# Designing a minibinder for the DNA-binding protein HU

The target is the DNA-binding protein HU from a Bacilli bacterium.

Target sequence: MNKQDLITAMSEQTMMTKAQCEGALNALLDTVSNTLARGESVSLIGFGRFDVRKREERSGRNPQTGKPLLLPAKNVPAFKPGSQLKAVVN

Starting binder sequence: MSTVEIIEELLKELFSVLVDLAAKQPGGSVIVETDKGEIEIPVDPDNEAKTVAKMNKITMDDLKS

The two are predicted to dock like this:
């Protein structure tokens, strides 16, 4: 199944056209992207939570040279499945 | 198209967003929080689709367990 099949399924389950469903899906994806880019979470009750985990700057060593290495802080996108989603799949 | 198939494709589309965000950072990764702990998946910058597929499989396996 692909994105177009998902859009078709949305259109069949709603009174919306495929063009309207495509617009809605893209708006959802863009909203999640922009929200996570700001470091904020998206919580969809029952479905799951999308957030950004901050990994702190830390020290390490270059394994090839043995010299001290600073591992920069990074932002790690994450997903936690919700209980209703698990119930539907099972 | 079953509900499970719809969920799997919706998650794939959402995970593409997460993987793309992670790929903008050197050594970027994504996390799936399962009932048995967090699983961190390094992003393959030359094959983001493979990374998305891996994230999706881990999530679907957790949902079905």
């Amino acid at each position: 199944m692909n994105k177009q099949d998902l859009i078709t399924a949305m259109s069949e389950q709603t009174m919306m056209t495929k063009a309207q469903c495509e617009g809605a899906l893209n708006a959802l994806l863009d909203t999640v992207s922009n929200t996570l880019a700001r470091g904020e979470s998206v919580s969809l009750i029952g479905f799951g939570r999308f957030d950004v985990r901050k990994r702190e700057e830390r020290s390490g060593r270059n394994p090839q040279t043995g010299k001290p290495l600073l591992l920069p802080a990074k932002n790690v996108p994450a997903f936690k499945p919700g209980s209703q989603l698990k119930a539907v799949v099972n | 198209m079953s509900t499970v198939e719809i969920i799997e494709e919706l998650l794939k589309e959402l995970f593409s967003v997460l993987v793309d965000l992670a790929a903008k950072q050197p050594g970027g990764s994504v996390i799936v929080e399962t009932d048995k702990g967090e699983i961190e998946i390094p992003v393959d910058p030359d094959n983001e689709a493979k990374t998305v597929a891996k994230m999706n499989k881990i999530t679907m396996d957790d949902l079905k367990s």

Every structure and outcome here is a computer prediction, and none has been measured at the bench.

## The first helix and the C-terminal end

The first mutant makes three replacements in the binder: Ile6→Met, Leu18→Met and Lys64→Arg. It is favored by the calculation and becomes the template, the best design so far, on which new mutants are built. In the first helix, Met6 keeps isoleucine's contact with target Ala9 and also reaches Leu6 and Gln13. Met18 stays against target Phe50, Pro77 and Ala78, trading Leu36 for Phe79. In the second helix, Arg64 only grazes target Val89, where lysine rested. The flexible methionines may fit their largely nonpolar surroundings better, though the credit cannot be divided.

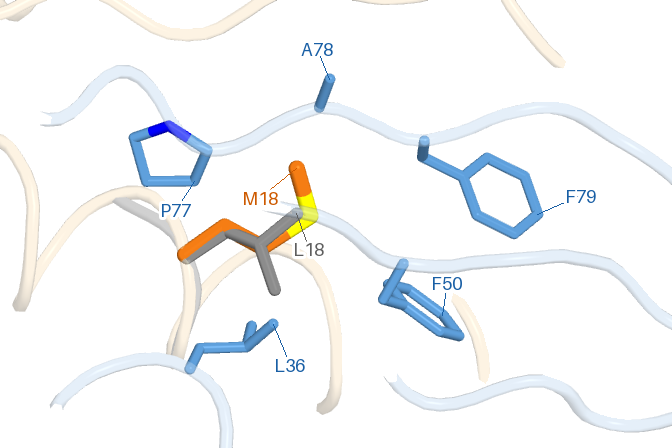
Leu18→Met, with the old side chain in gray, the new one in orange, and target Leu36, Phe50, Pro77, Ala78 and Phe79 in blue. Throughout, dashed lines are the polar contacts of just the one model drawn; a bond that most other predictions lack is treated as absent in the text.

Ile7→Leu, Phe15→Ile and Leu63→Pro together are strongly disfavored. The template's Leu63 nestles among target Pro81, Leu85, Lys86 and Val89, and its backbone hydrogen-bonds to Asn90. Proline, a poor fit for most helices, keeps none of this. In the first helix, Ile15 loses phenylalanine's contact with target Phe79, while Leu7 shifts from target Leu85 to Phe47. Lost nonpolar packing is a likely cost.

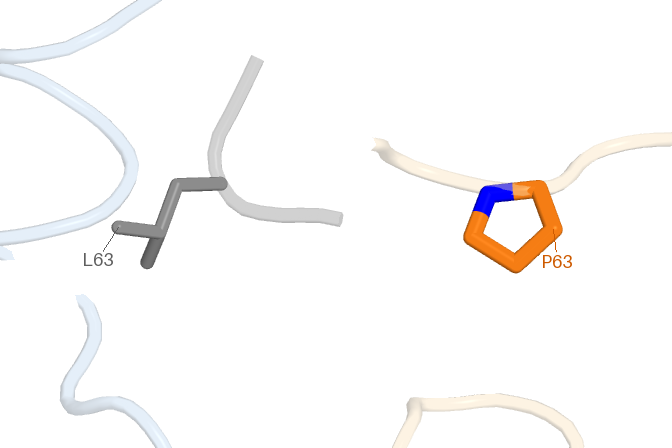
Leu63→Pro, with the old binder laid onto the new pose.

The calculation strongly disfavors Met18→Phe, Gln25→Asn and Arg64→Thr. Phe18 keeps all of methionine's partners and adds target Leu36, and Thr64 settles on target Val89. However, the shorter Asn25 loses the loop's hydrogen bond to the backbone of target Asn75. Binder Leu14, Val17 and Leu21 also each lose a partner, suggesting that the rigid ring disturbs how the helix sits.

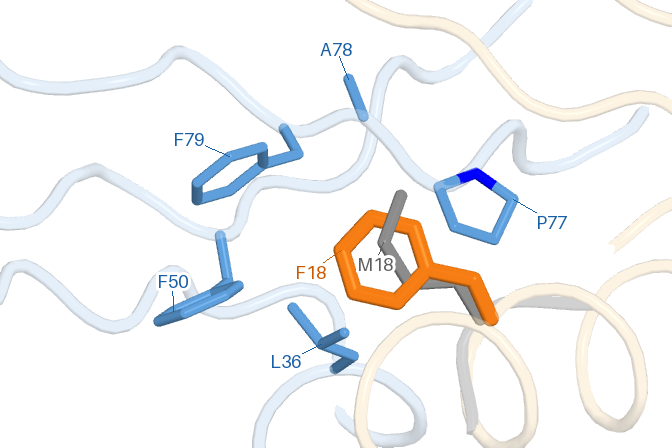
Met18→Phe among target Leu36, Phe50, Pro77, Ala78 and Phe79.

A mutant with Met6→Arg, Glu9→Asn and Leu63→Arg is heavily disfavored too. Both arginines merely brush surfaces where nonpolar side chains sat snugly, and position 63 loses its hydrogen bond. The template's Glu9 lies along target Met1, Asn2, Lys3 and Leu6 and hydrogen-bonds to the Lys3 backbone. Asn9 holds only Met1 and Leu6 of that group, perhaps because it has less reach and no negative charge.

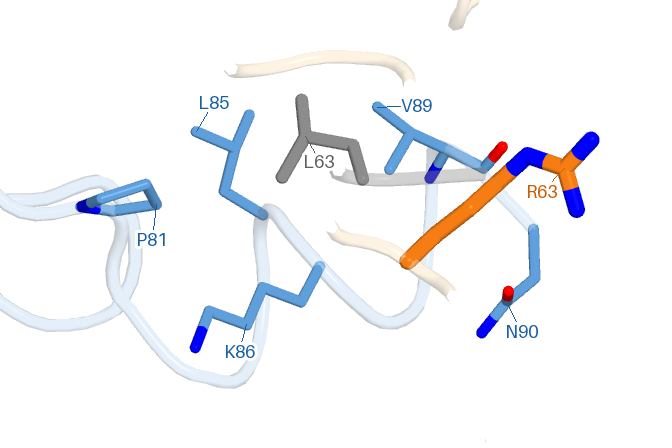
Leu63→Arg beside target Pro81, Leu85, Lys86, Val89 and Asn90.

## The strands and their neighboring helices

Combining Val30→Phe, Glu40→Arg and Arg64→Glu gives a mutant that the calculation disfavors by a wide margin. On the binder's first strand, Phe30 extends valine's contact with target Pro77 to Ala78 and Phe79, and near the chain's end Glu64 rests on target Val89. On the second strand, though, Arg40 brings a positive charge close to target Arg55. Repulsion there, or crowding by the new ring, could outweigh the added contact.

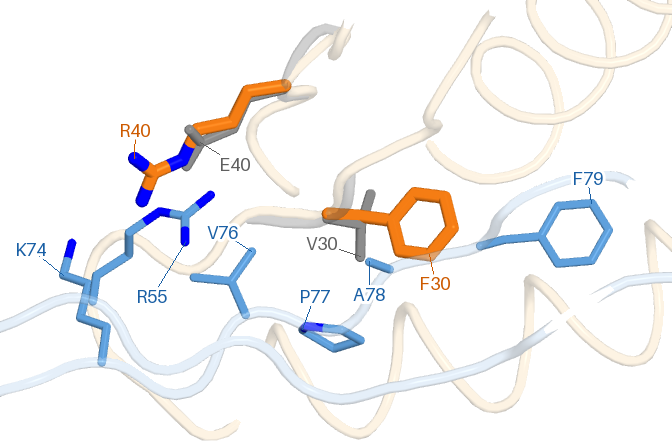
Val30→Phe and Glu40→Arg, with target Arg55, Pro77, Ala78 and Phe79 among the residues drawn.

Next come Glu9→Ile, Glu38→Tyr and Leu63→Asp, which are strongly disfavored. Ile9 remains on the target's N-terminus, but its hydrocarbon side chain cannot hydrogen-bond to the backbone of Lys3. Neutral Tyr38 gives up the second strand's salt bridge to target Arg53. Asp63, short and charged, finds no lasting contact at leucine's old site. Any of these losses could contribute.

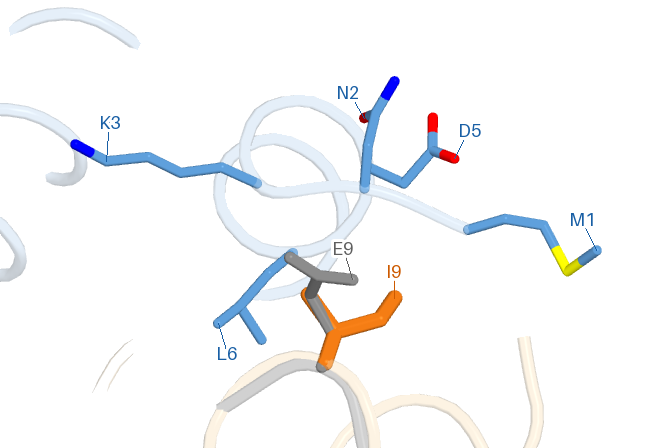
Glu9→Ile next to target Met1, Asn2, Lys3, Asp5 and Leu6.

With Glu33→Trp, Glu38→Asp and Arg64→His, the design is disfavored relative to the template. Trp33 keeps the first strand's backbone hydrogen bond to target Phe79 and lies against Arg53 and Lys80, but cannot reproduce glutamate's salt bridge to Arg53. Asp38 still pairs with that arginine, and His64 meets target Val89. The missing charge at position 33 may matter, although salt bridges appear elsewhere, so the contacts give no clean explanation.

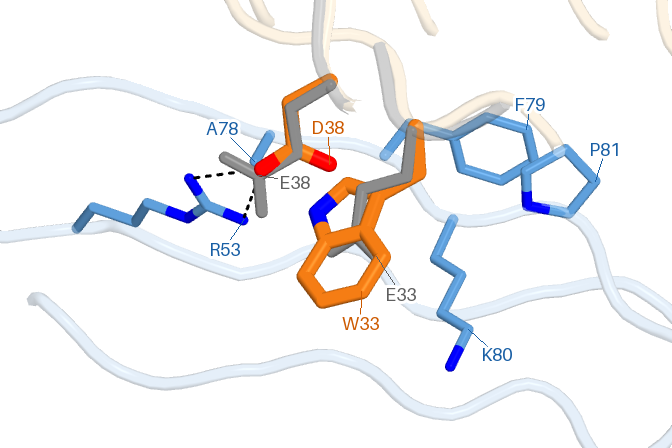
Glu33→Trp and Glu38→Asp near target Arg53, Phe79 and Lys80.

The calculation also disfavors Val17→Ala, Gln25→Asn and Arg64→Glu. In the template, Val17 sits against Leu29, Val32 and Ser33 on a target helix, a surface that alanine's methyl group hardly reaches. Asn25 again loses the hydrogen bond to target Asn75. Glu64 makes firmer contact with target Val89, apparently too little to offset the two shortened side chains.

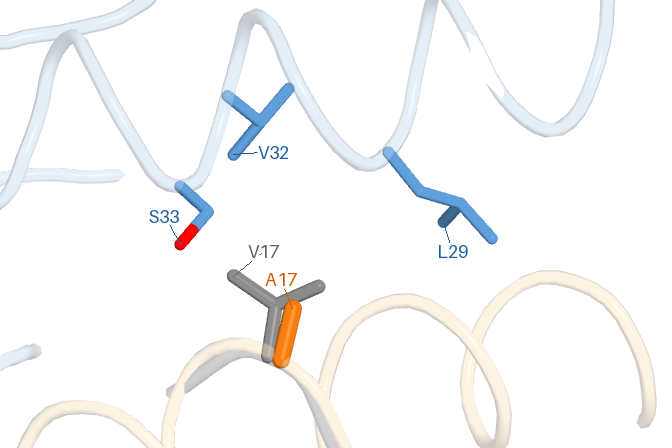
Val17→Ala facing target Leu29, Val32 and Ser33.

## Around the target's two ends

Glu9→Phe, Glu13→Asp and Leu63→Trp make a strongly disfavored mutant. Trp63 preserves leucine's contacts and even adds a hydrogen bond to the backbone of target Gly82. The visible losses are in the first helix: Phe9 only skims target Asn2, and Asp13 keeps target Leu29 but no longer reaches Lys3. A looser hold on the target's N-terminus is a plausible cause, leaving the value of tryptophan unresolved.

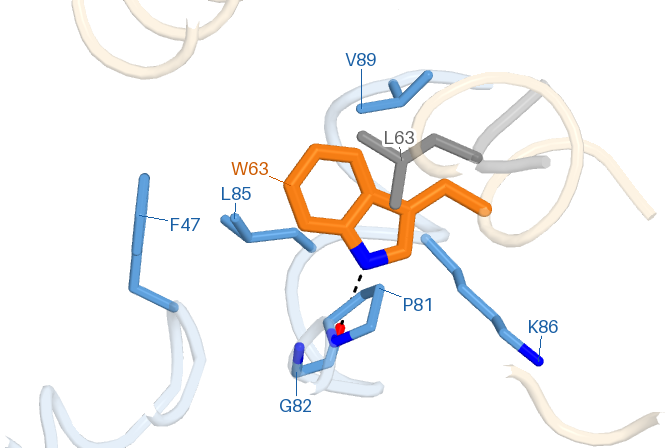
Leu63→Trp with target Phe47, Pro81, Gly82, Leu85, Lys86 and Val89.

When Glu9→Phe comes with Glu13→Lys and Val17→Ala, the result is again heavily disfavored. This time Phe9 covers the same target residues as glutamate, but without the hydrogen bond. Lys13 loses contact with target Lys3, as might be expected of like charges, and Ala17 retains only a glancing contact with target Ser33. Both polar complementarity and nonpolar packing seem to suffer.

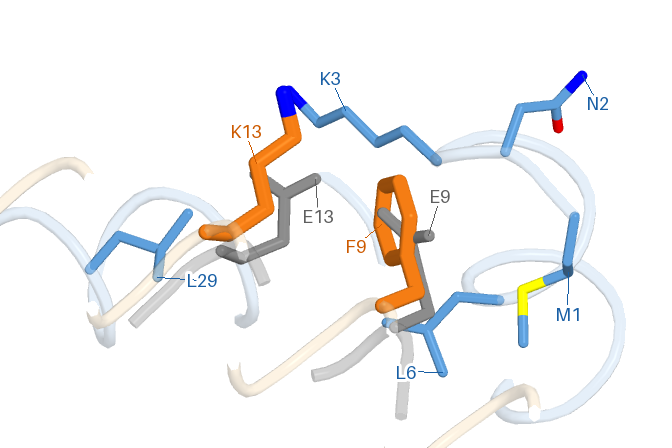
Glu9→Phe and Glu13→Lys beside target Met1, Asn2, Lys3, Leu6 and Leu29.

## The nonpolar center

The mutant carrying Glu13→Lys, Met18→Glu and Leu21→Ala is strongly disfavored by the calculation. The binder cannot be placed reliably on the target, so there are no new contacts to read. Judging from the template, Glu18 would bury a charge beside target Phe50 and Phe79, and Ala21 would remove much of the side chain covering target Leu36 and Ala37.

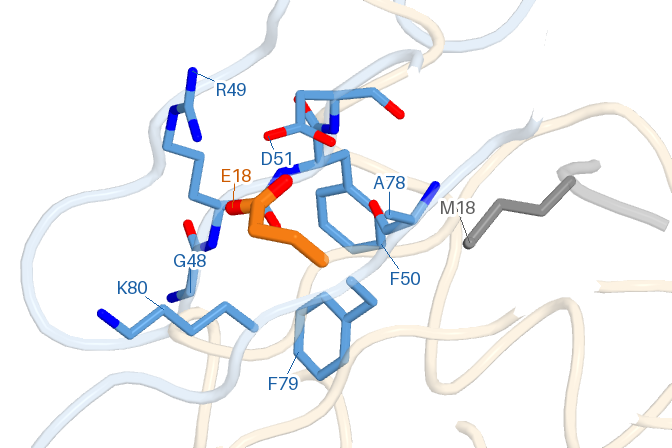
Met18→Glu, with the mutant laid onto the template's pose near target Phe50, Asp51, Ala78 and Phe79.

Met18→His, Gln25→Glu and Ile31→His are likewise disfavored by a large margin. His18 hydrogen-bonds to the backbone of target Ala78 and gains Leu36, but leaves Phe79. Glu25 loses the bond to target Asn75, possibly because glutamate lacks glutamine's hydrogen-bond donor. His31 preserves both the side-chain contacts and the backbone pairing of isoleucine. One new hydrogen bond may not repay the cost of a polar ring in a nonpolar site.

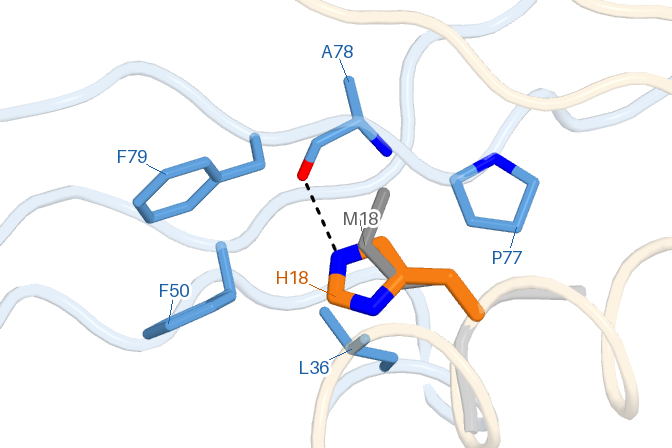
Met18→His among target Leu36, Phe50, Pro77, Ala78 and Phe79.

The calculation disfavors the combination of Met18→Ser, Ile31→Asp and Glu38→Asp. Asp31 keeps the strand pairing with target Pro77 and Phe79 and adds salt bridges to Arg53 and Arg55, while Asp38 retains its own bridge to target Arg53. Little Ser18, however, scarcely meets the surface that methionine covered. Extra charge pairs, which compete with water, probably fail to make up for that gap.

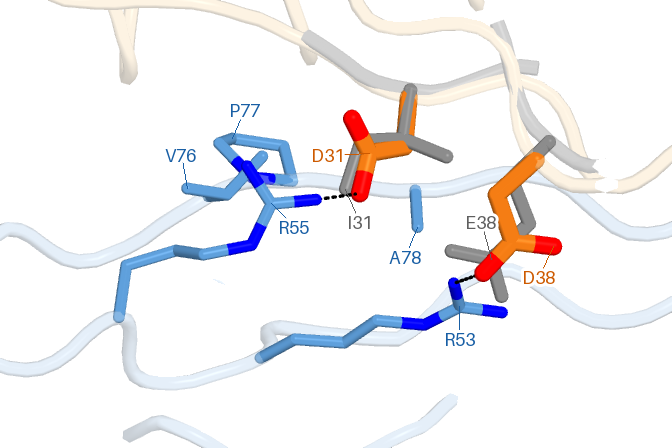
Ile31→Asp and Glu38→Asp with target Arg53, Arg55, Val76, Pro77 and Ala78.

Leu11→Ile, Leu14→Met and Leu21→Ile, all in the first helix, are disfavored as a set. Ile11 keeps target Phe47 but loses Phe79. Met14 gives up target Leu29 and Phe47 while gaining Leu28, and Ile21 exchanges target Ala37 for Pro77. Since every side chain stays nonpolar, the result suggests that shape matters on this face as well as greasiness.

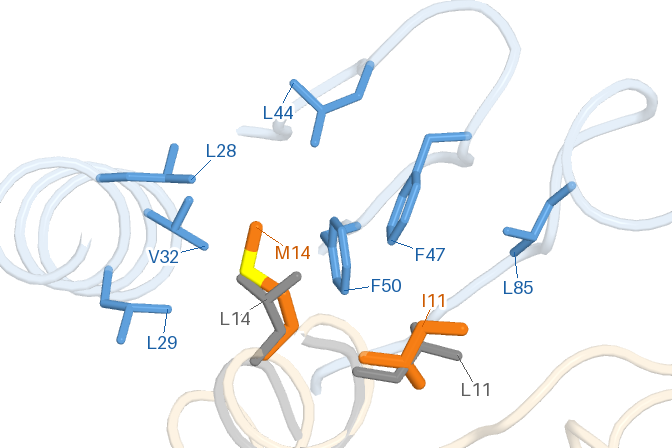
Leu14→Met and Leu11→Ile near target Leu28, Leu29, Val32, Phe47 and Phe50.

## From the binder's N-terminus to its first strand

A mutant with Met1→Pro, Glu5→Asp and Glu13→Gln is favored by the calculation. It becomes the template, carrying these replacements along with Met6, Met18 and Arg64. Pro1 keeps target Met1 and Ala9 but lets go of Asp5 and Leu6. Binder Asp5 still touches target Met1, which binder Met6 now reaches too, and Gln13 retains target Lys3 and Leu29. These modest shifts do not explain the gain.

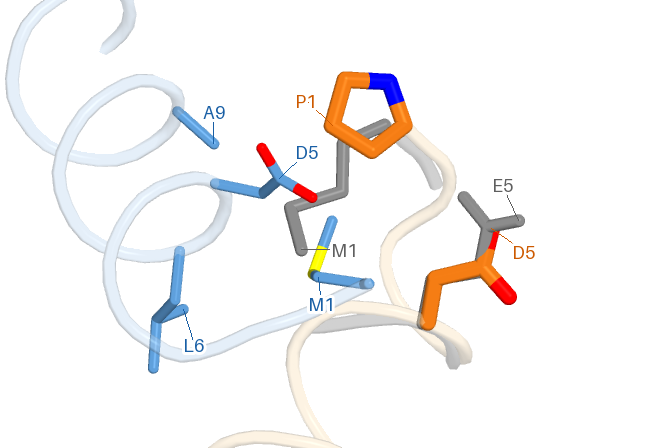
Met1→Pro and Glu5→Asp beside target Met1, Asp5, Leu6 and Ala9.

Against this template, Leu11→Ala, Met18→Ile and Ser29→Glu are strongly disfavored. On the first strand, Glu29 forms salt bridges to target Arg55 and Lys74. But Ala11 loses target Phe79 and hardly reaches Phe47, while the shorter, branched Ile18 loses target Ala78 and Phe79. Once more, added charge pairs appear unable to compensate for thinner packing at the center.

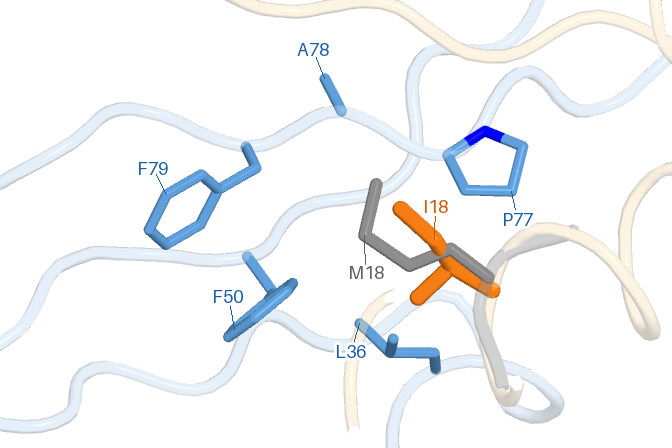
Met18→Ile among target Leu36, Phe50, Pro77, Ala78 and Phe79.

## The whole interface

The best design carries Met1→Pro, Glu5→Asp, Ile6→Met, Glu13→Gln, Leu18→Met and Lys64→Arg. The calculation strongly favors it over the starting binder and predicts its interface with confidence.

Final binder sequence: PSTVDMIEELLKQLFSVMVDLAAKQPGGSVIVETDKGEIEIPVDPDNEAKTVAKMNKITMDDLRS

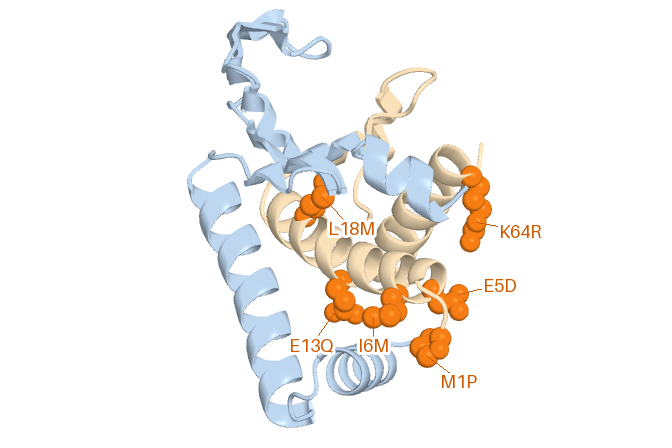
The final complex, with the target in pale blue, the binder in pale orange, and side chains that differ from the start as orange spheres.

Because replacements always come in groups here, the preferences at single positions are inferences. The predictions favor a full nonpolar face on the binder's first helix: Leu11, Leu14, Phe15 and Met18 against the target's Phe47, Phe50 and Phe79 cluster, flanked by Met6, Val17 and Leu21. Position 18 seems best served by a flexible nonpolar side chain, and position 63 by leucine, which anchors the second helix near target Leu85 and Val89.

Around that core, the predictions favor Glu9 and Gln25 for their hydrogen bonds to the target backbone, strand pairing through binder positions 31 and 33, and acidic side chains at 33, 38 and 40 facing target Arg53 and Arg55. They disfavor designs that shrink or charge the nonpolar anchors, give up those hydrogen bonds, or set positive charges beside the target's own, even when new salt bridges form elsewhere.